The target is a DUF4160 domain-containing protein from Pseudomonadota.

Target sequence: MPSVSRINGLRVVIYPNDHKLAHVHVIGSGREASFYLNCPEGPPESRESKGFRAHELNPLVEKLMASLDEMCRSWRKIHGSFN

Starting nanobody, numbered sequentially along the chain: QVQLVESGGGLVQAGGSLRLSCAASGRYVSLYTLGWYRQAPGKQRELVAAINHKDSTVYGDFVKGRFTISRGNAKNTVYLQMNSLSVEDTAVYYCAAHMFYNLADPWYNLHIIAYWGQGTQVTVSS

Predicted structure:
Amino acid sequence: MPSVSRINGLRVVIYPNDHKLAHVHVIGSGREASFYLNCPEGPPESRESKGFRAHELNPLVEKLMASLDEMCRSWRKIHGSFN
Amino acid sequence: QVQLVESGGGLVQAGGSLRLSCAASGRYVSLYTLGWYRQAPGKQRELVAAINHKDSTVYGDFVKGRFTISRGNAKNTVYLQMNSLSVEDTAVYYCAAHMFYNLADPWYNLHIIAYWGQGTQVTVSS
């Protein structure tokens, strides 16, 4: 699936076939973490993580928070709602 | 970037009370979970109390109702009211911050903490 954004060199991806609460995947270098966006207010919340150390997740959350409006709009464009 | 400045530490007699303050500054500070950790000599740093952006709180098991965490209306300051202090409470107390709002996650895992203050010494004498 095409990347909807990048943070810290990692791809931010929204999968079109996922009906769950609004979330994104952050992917790169054999690592993947997913975050609930908690649209529209945030803050983003870690959902699942593989390959990231715990201290690496907070910088990703901060970057997602900084671009939350963009992420939520992208989710809604793809899925129609936040739930 | 978040900066955390503790104040209110000092020397207190056993059975006494002390109130710690932590001033947090930075972008999105009101959305951070803020908390207090402590470290006694030779021991690991341990959770005392934390409060998220929705004012939900969690306490370490040793607190047993003696301490109360609270957050100012602007959400950029947290306080720790410590009552019924004993010599076992002697430690450096650190303010801490991270942007995980779910307090059920492993707060005991210090590696999730994004920012630490310098710490303030609390010494309880018998």

All structures and outcomes described here are computed predictions, and none has been measured.

The first mutant is F100→Y, in the nanobody's CDR3, where the phenylalanine rests against target S46 and L57. The substitution is predicted to be harmful, so the starting design remains the incumbent. The mutant has no reliable modelled pose. One possibility is that the added hydroxyl is too polar or takes too much room beside target L57.

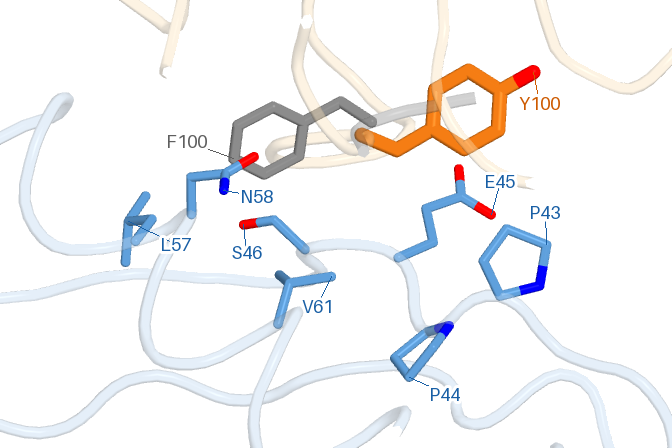
F100→Y laid onto the earlier pose near target S46, L57 and V61, with the old side chain gray, the new one orange and target residues blue. In every panel, a dashed line is a polar contact in that particular model; the discussion ignores those that don't recur across predictions.

L103→R replaces a CDR3 leucine that has no steady contact with the target. Predicted binding is improved, and the mutant becomes the incumbent. The arginine lies against target Y36 and E45 and forms a salt bridge with E45, while binder Y101 gains a backbone-to-backbone hydrogen bond with target S46. A long, positive side chain seems to reach an acidic partner that leucine cannot use.

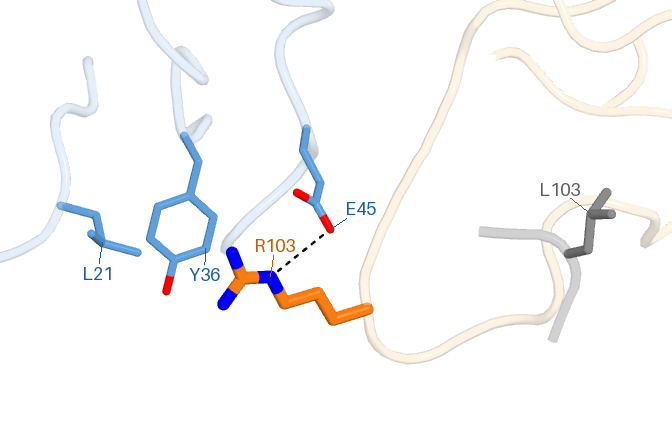
L103→R with target L21, Y36 and E45, the old binder laid onto the new pose.

In CDR1, Y28→N changes a tyrosine that leans on the target's helical residues M65 and A66. This mutant comes out behind in the prediction. Asparagine still meets M65 but not A66, and binder R103 loses its packing against target E45. A small polar group probably covers this nonpolar patch less well than a ring.

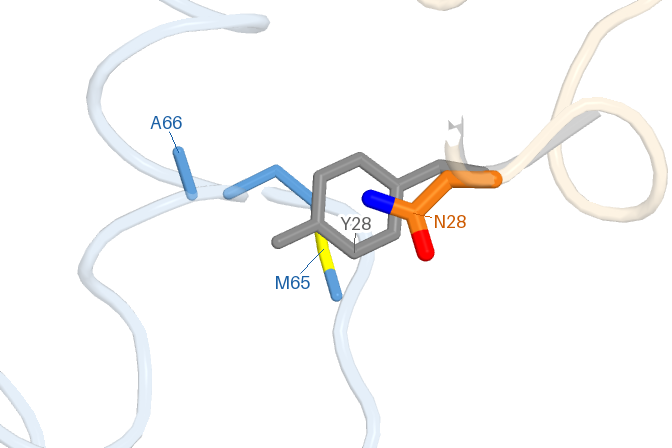
Y28→N beside target M65 and A66.

R103→F puts an aromatic ring in place of the arginine that contacts target Y36 and pairs with E45. By the model, the mutant is far less likely to bind, and it cannot be placed with confidence. Phenylalanine could in principle stack on a tyrosine, but it offers no charge to the glutamate, which is the likely problem.

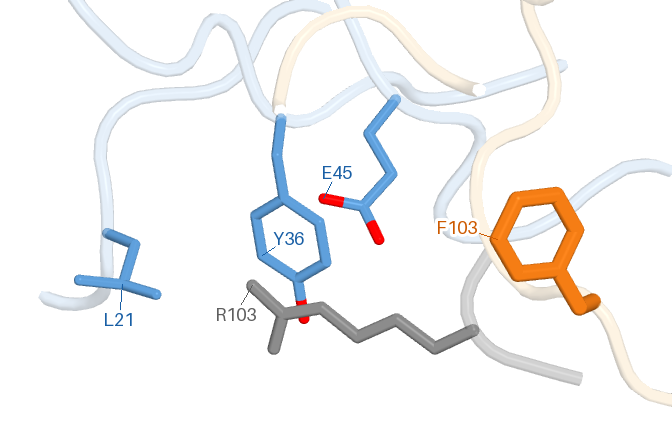
R103→F laid onto the earlier pose, with target L21, Y36 and E45.

M99→W alters a CDR3 methionine that touches target P43, V61, E62 and M65 and hydrogen-bonds through its backbone to target N58. Predicted binding is greatly reduced. No dependable pose emerges, but a rigid, bulky indole may simply not fit where a flexible chain does.

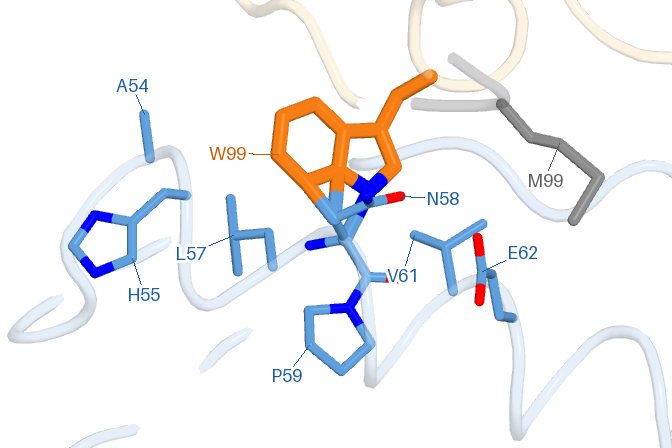
M99→W with target residues including L57, N58, V61 and E62.

Next door, H98→Q replaces a histidine that only grazes target N58. The substitution is predicted to diminish binding. Glutamine holds no steady contact, although binder F100 now meets target V61 and binder I112 meets target A54. These changes do not readily explain the decline.

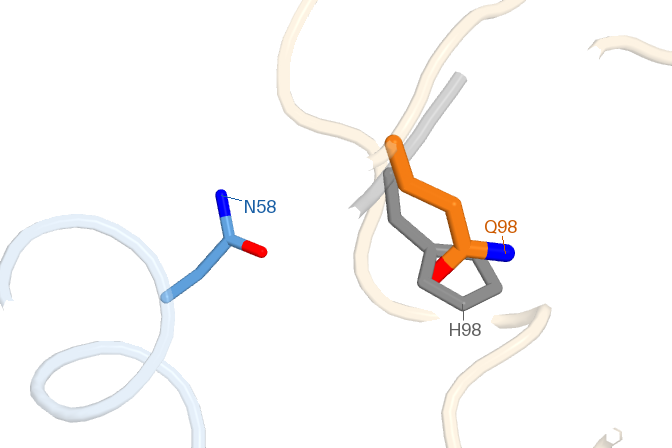
H98→Q beside target N58.

Y28→T puts a short, branched side chain where the CDR1 tyrosine covers target M65 and A66. The prediction puts this mutant far behind the incumbent and yields no trustworthy pose. Together with the asparagine result, this suggests that the patch needs a broad side chain to cover it.

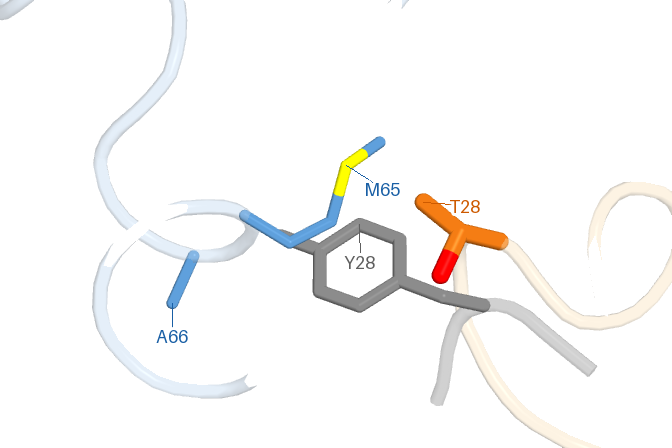
Y28→T with target M65 and A66.

M99→L exchanges one aliphatic side chain for another amid target P43, V61, E62 and M65. Predicted binding is reduced. Leucine keeps those neighbours but loses the backbone hydrogen bond to target N58. Binder Y28, R103 and A114 also lose their packing against target A66, Y36 and N58, respectively. Methionine's slim, unbranched shape may seat the loop better than either leucine or tryptophan.

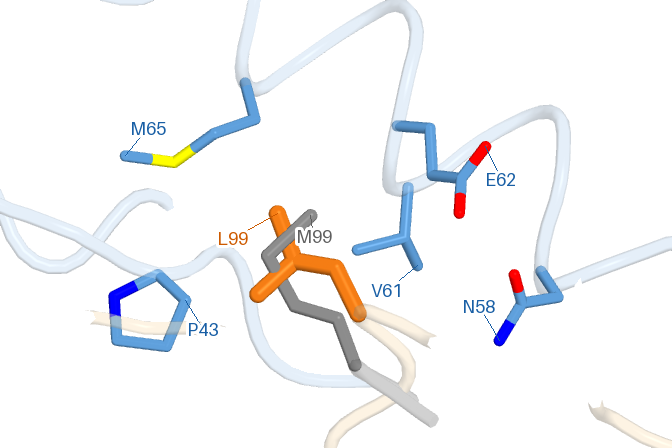
M99→L among target P43, N58, V61, E62 and M65.

F100→L replaces a residue that, in the incumbent, contacts target S46, L57 and N58 and makes a backbone hydrogen bond to N58. The substitution is predicted to boost binding and is carried forward alongside L103→R. Leucine sits against target L57, N58 and V61, giving up S46 and the hydrogen bond. A compact aliphatic group appears to suit this helical surface better than the ring of phenylalanine or tyrosine.

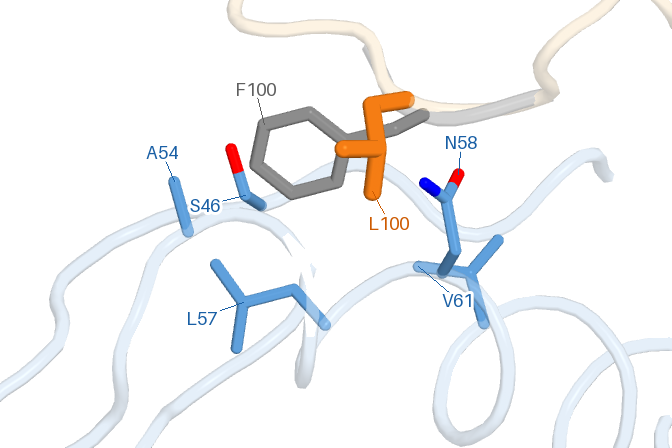
F100→L with target S46, A54, L57, N58 and V61.

Y32→V changes a CDR1 tyrosine that rests on target E62 and hydrogen-bonds to it. This is predicted to be very harmful. The model finds no convincing placement for the mutant. Valine has neither the reach nor the hydroxyl to engage the carboxylate, which plausibly accounts for the loss.

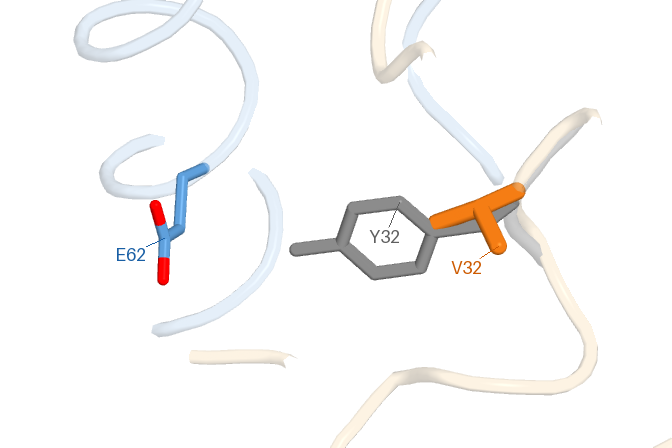
Y32→V beside target E62.

In CDR3, Y115→N replaces another tyrosine that both touches target E62 and hydrogen-bonds to it. Predicted binding falls sharply. Asparagine makes no lasting contact, and neighbouring binder A114 comes away from target N58. Although an amide can donate hydrogen bonds, this one is probably too short to reach.

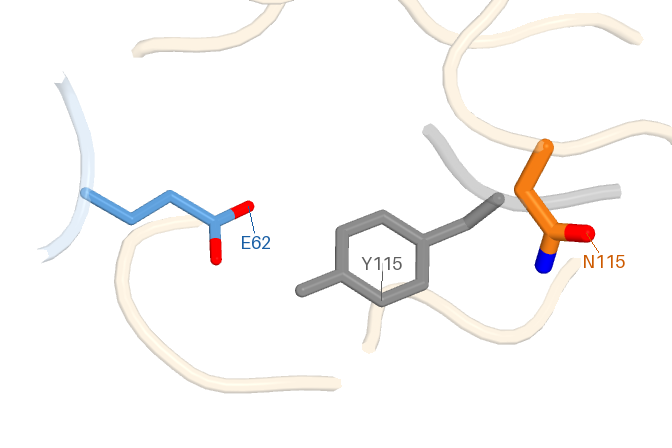
Y115→N beside target E62.

Y115→K places a positive charge at the same site, where the ring and hydroxyl engage target E62. The mutant comes out behind in the prediction. Lysine forms no salt bridge or other steady contact. A nearby opposite charge is apparently not enough, perhaps because a flexible chain does not hold its donor in place as a ring does.

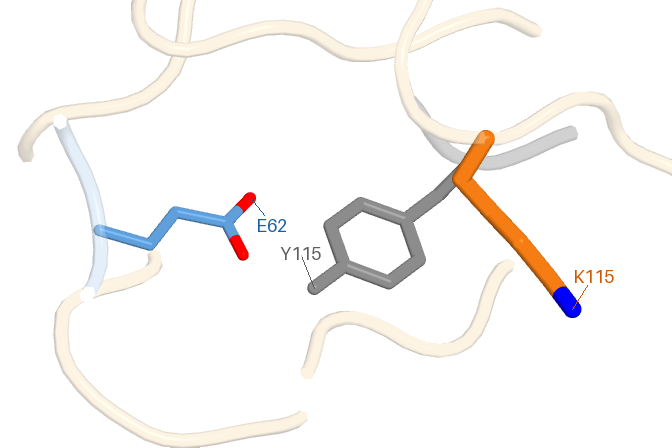
Y115→K with target E62.

H53→I, in CDR2, changes a histidine lying against target P43. The model rates this mutant less likely to bind. Isoleucine also touches P43, but binder Y28 loses target A66. The branched side chain may nudge the adjacent CDR1, though the local contact gives no clear explanation.

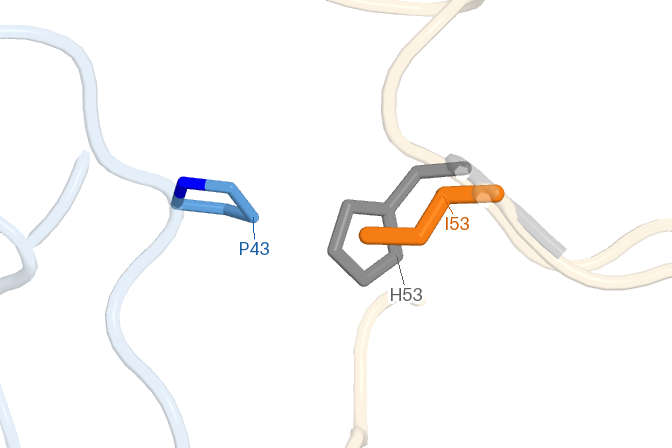
H53→I beside target P43.

R103→I replaces an arginine that, in the present incumbent, lies against target Y36 and E45, hydrogen-bonds to N38, and holds E45 by a salt bridge and a backbone hydrogen bond. The substitution is predicted to diminish binding greatly. Isoleucine merely brushes target S46 and L57. As with phenylalanine and the original leucine, a hydrophobic group seems unable to stand in for arginine's charge and hydrogen bonds.

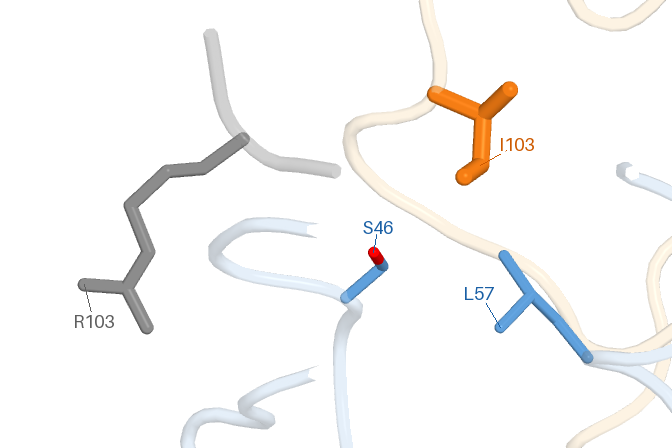
R103→I with target S46 and L57, the old binder laid onto the new pose.

H98→S puts a small hydroxyl side chain where the CDR3 histidine makes only glancing contact with target N58. It is predicted to be helpful, and this mutant takes over as the incumbent. Serine hydrogen-bonds to N58, and binder N102 gains a hydrogen bond to target S46, while binder M99 loses target P43. Serine's short reach may put a polar group where the longer histidine and glutamine cannot.

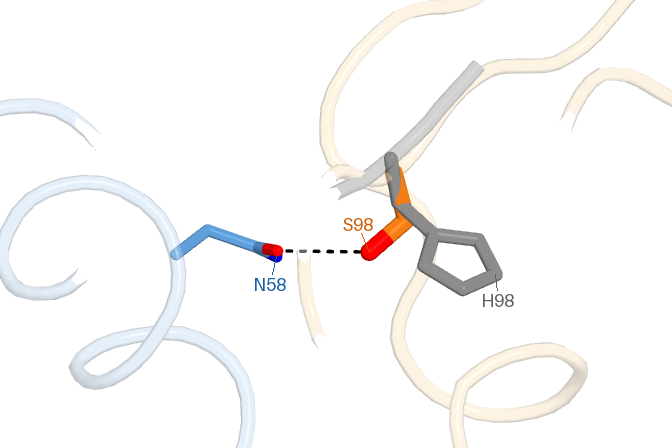
H98→S beside target N58.

I112→L moves the branch point of a CDR3 residue that rests on target A54 and H55 and hydrogen-bonds through its backbone to target N58. The mutant comes out far behind in the prediction. Leucine retains only A54. Binder M99 gains a backbone hydrogen bond to target N58, but binder S98 loses its bond to that residue, binder Y101 loses a backbone bond to target S46, and binder Y32 no longer packs against target E62. Isoleucine's shape may help position the whole loop.

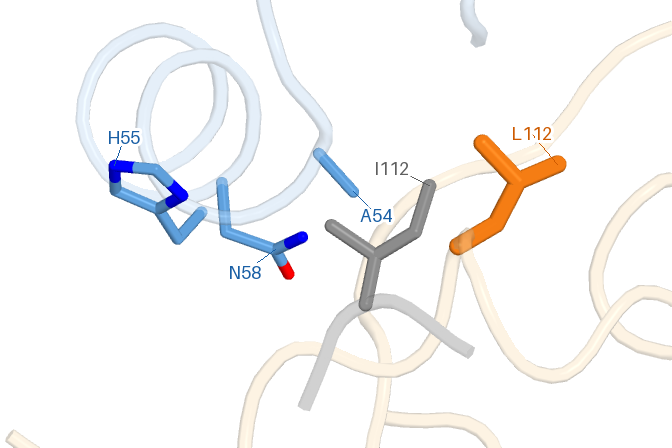
I112→L with target A54, H55 and N58.

I112→E introduces an acid where the isoleucine meets target A54, H55 and N58. Predicted binding is much reduced. Glutamate only skims A54 and N58, binder L100 loses target V61, and binder Y101 loses its backbone hydrogen bonding to target S46. A charge is probably costly at this packing site, and the disturbance appears to spread along CDR3.

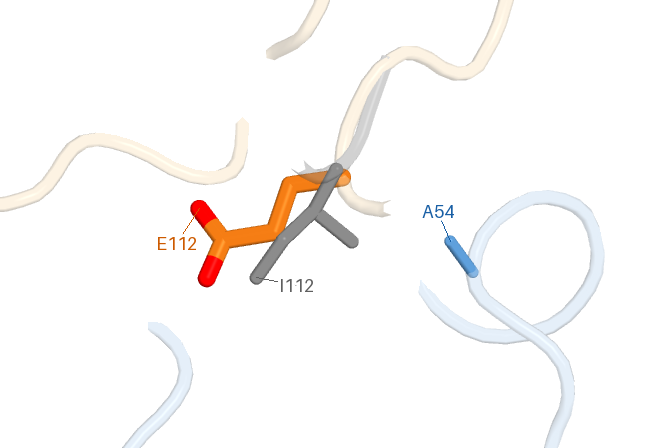
I112→E with target A54, the old binder laid onto the new pose.

L31→N swaps an amide for the CDR1 leucine that touches target P43 and M65. The substitution is predicted to be harmless but brings no clear gain, so the incumbent stays. Asparagine keeps P43 and loses M65, and binder R103 drops its hydrogen bond to target N38. The lost contacts seem to matter little.

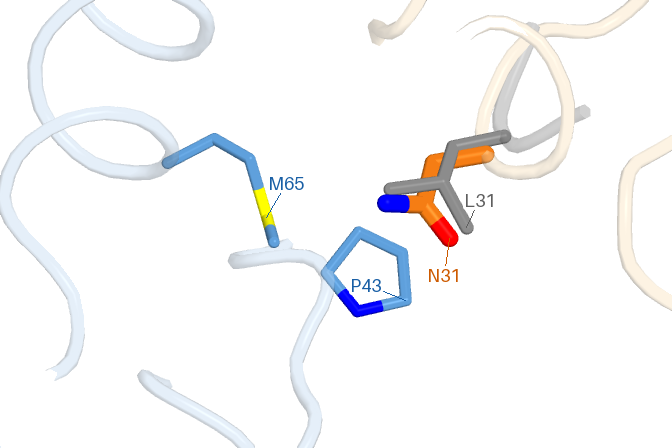
L31→N with target P43 and M65.

I112→N puts a neutral polar residue in place of the isoleucine that contacts target A54 and H55 and bonds through its backbone to N58. By the model, this mutant is less likely to bind. Asparagine preserves those contacts and adds a hydrogen bond to the backbone of target A54, yet binder Y101 and N102 lose hydrogen bonds to target S46. The local gain may not repay the disruption elsewhere in the loop.

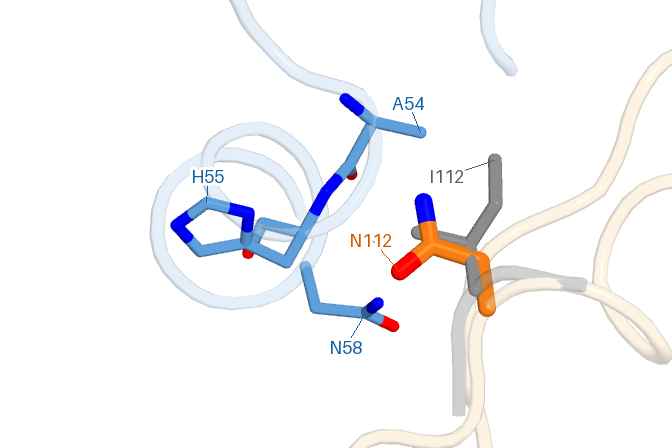
I112→N with target A54, H55 and N58.

The best design overall is H98→S + F100→L + L103→R. It comes out far ahead of the starting nanobody in the prediction, and its modelled interface is moderately confident.

Final sequence: QVQLVESGGGLVQAGGSLRLSCAASGRYVSLYTLGWYRQAPGKQRELVAAINHKDSTVYGDFVKGRFTISRGNAKNTVYLQMNSLSVEDTAVYYCAASMLYNRADPWYNLHIIAYWGQGTQVTVSS

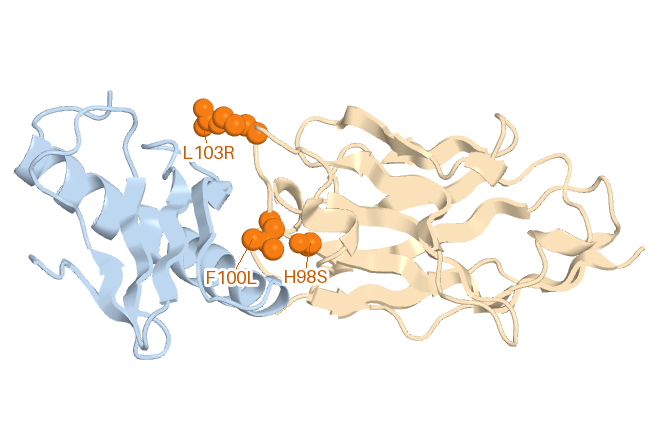
The whole final complex, with the target pale blue, the binder pale orange and the side chains of H98→S + F100→L + L103→R as orange spheres.

Against this target, the predictions favor a binder whose CDR3 engages both the strand residues Y36, E45 and S46 and the helical surface from A54 to A66. On the strand side, they favor arginine at binder position 103 to pair with target E45, while binder Y101, N102 and Y108 hydrogen-bond to target S46. On the helical side, they favor a small hydrogen-bonding serine at 98 for target N58, a flexible methionine at 99 against target V61, E62 and M65, a compact leucine at 100 against target L57 and V61, and isoleucine at 112 against target A54 and H55. Tyrosines are preferred at binder 32 and 115, whose hydroxyls can reach target E62, and at 28, to cover target M65 and A66. Beside target P43, histidine fares better than isoleucine at binder 53, while 31 accepts leucine or asparagine.

The predictions disfavor hydrophobic residues at binder 103, aromatic bulk at 99 or 100, and small replacements for the tyrosines at 28, 32 and 115. Lysine at 115 and glutamate or asparagine at 112 also fare poorly. Even leucine at 99 or 112 is predicted to reduce binding, so side-chain shape appears to matter there as well as hydrophobicity.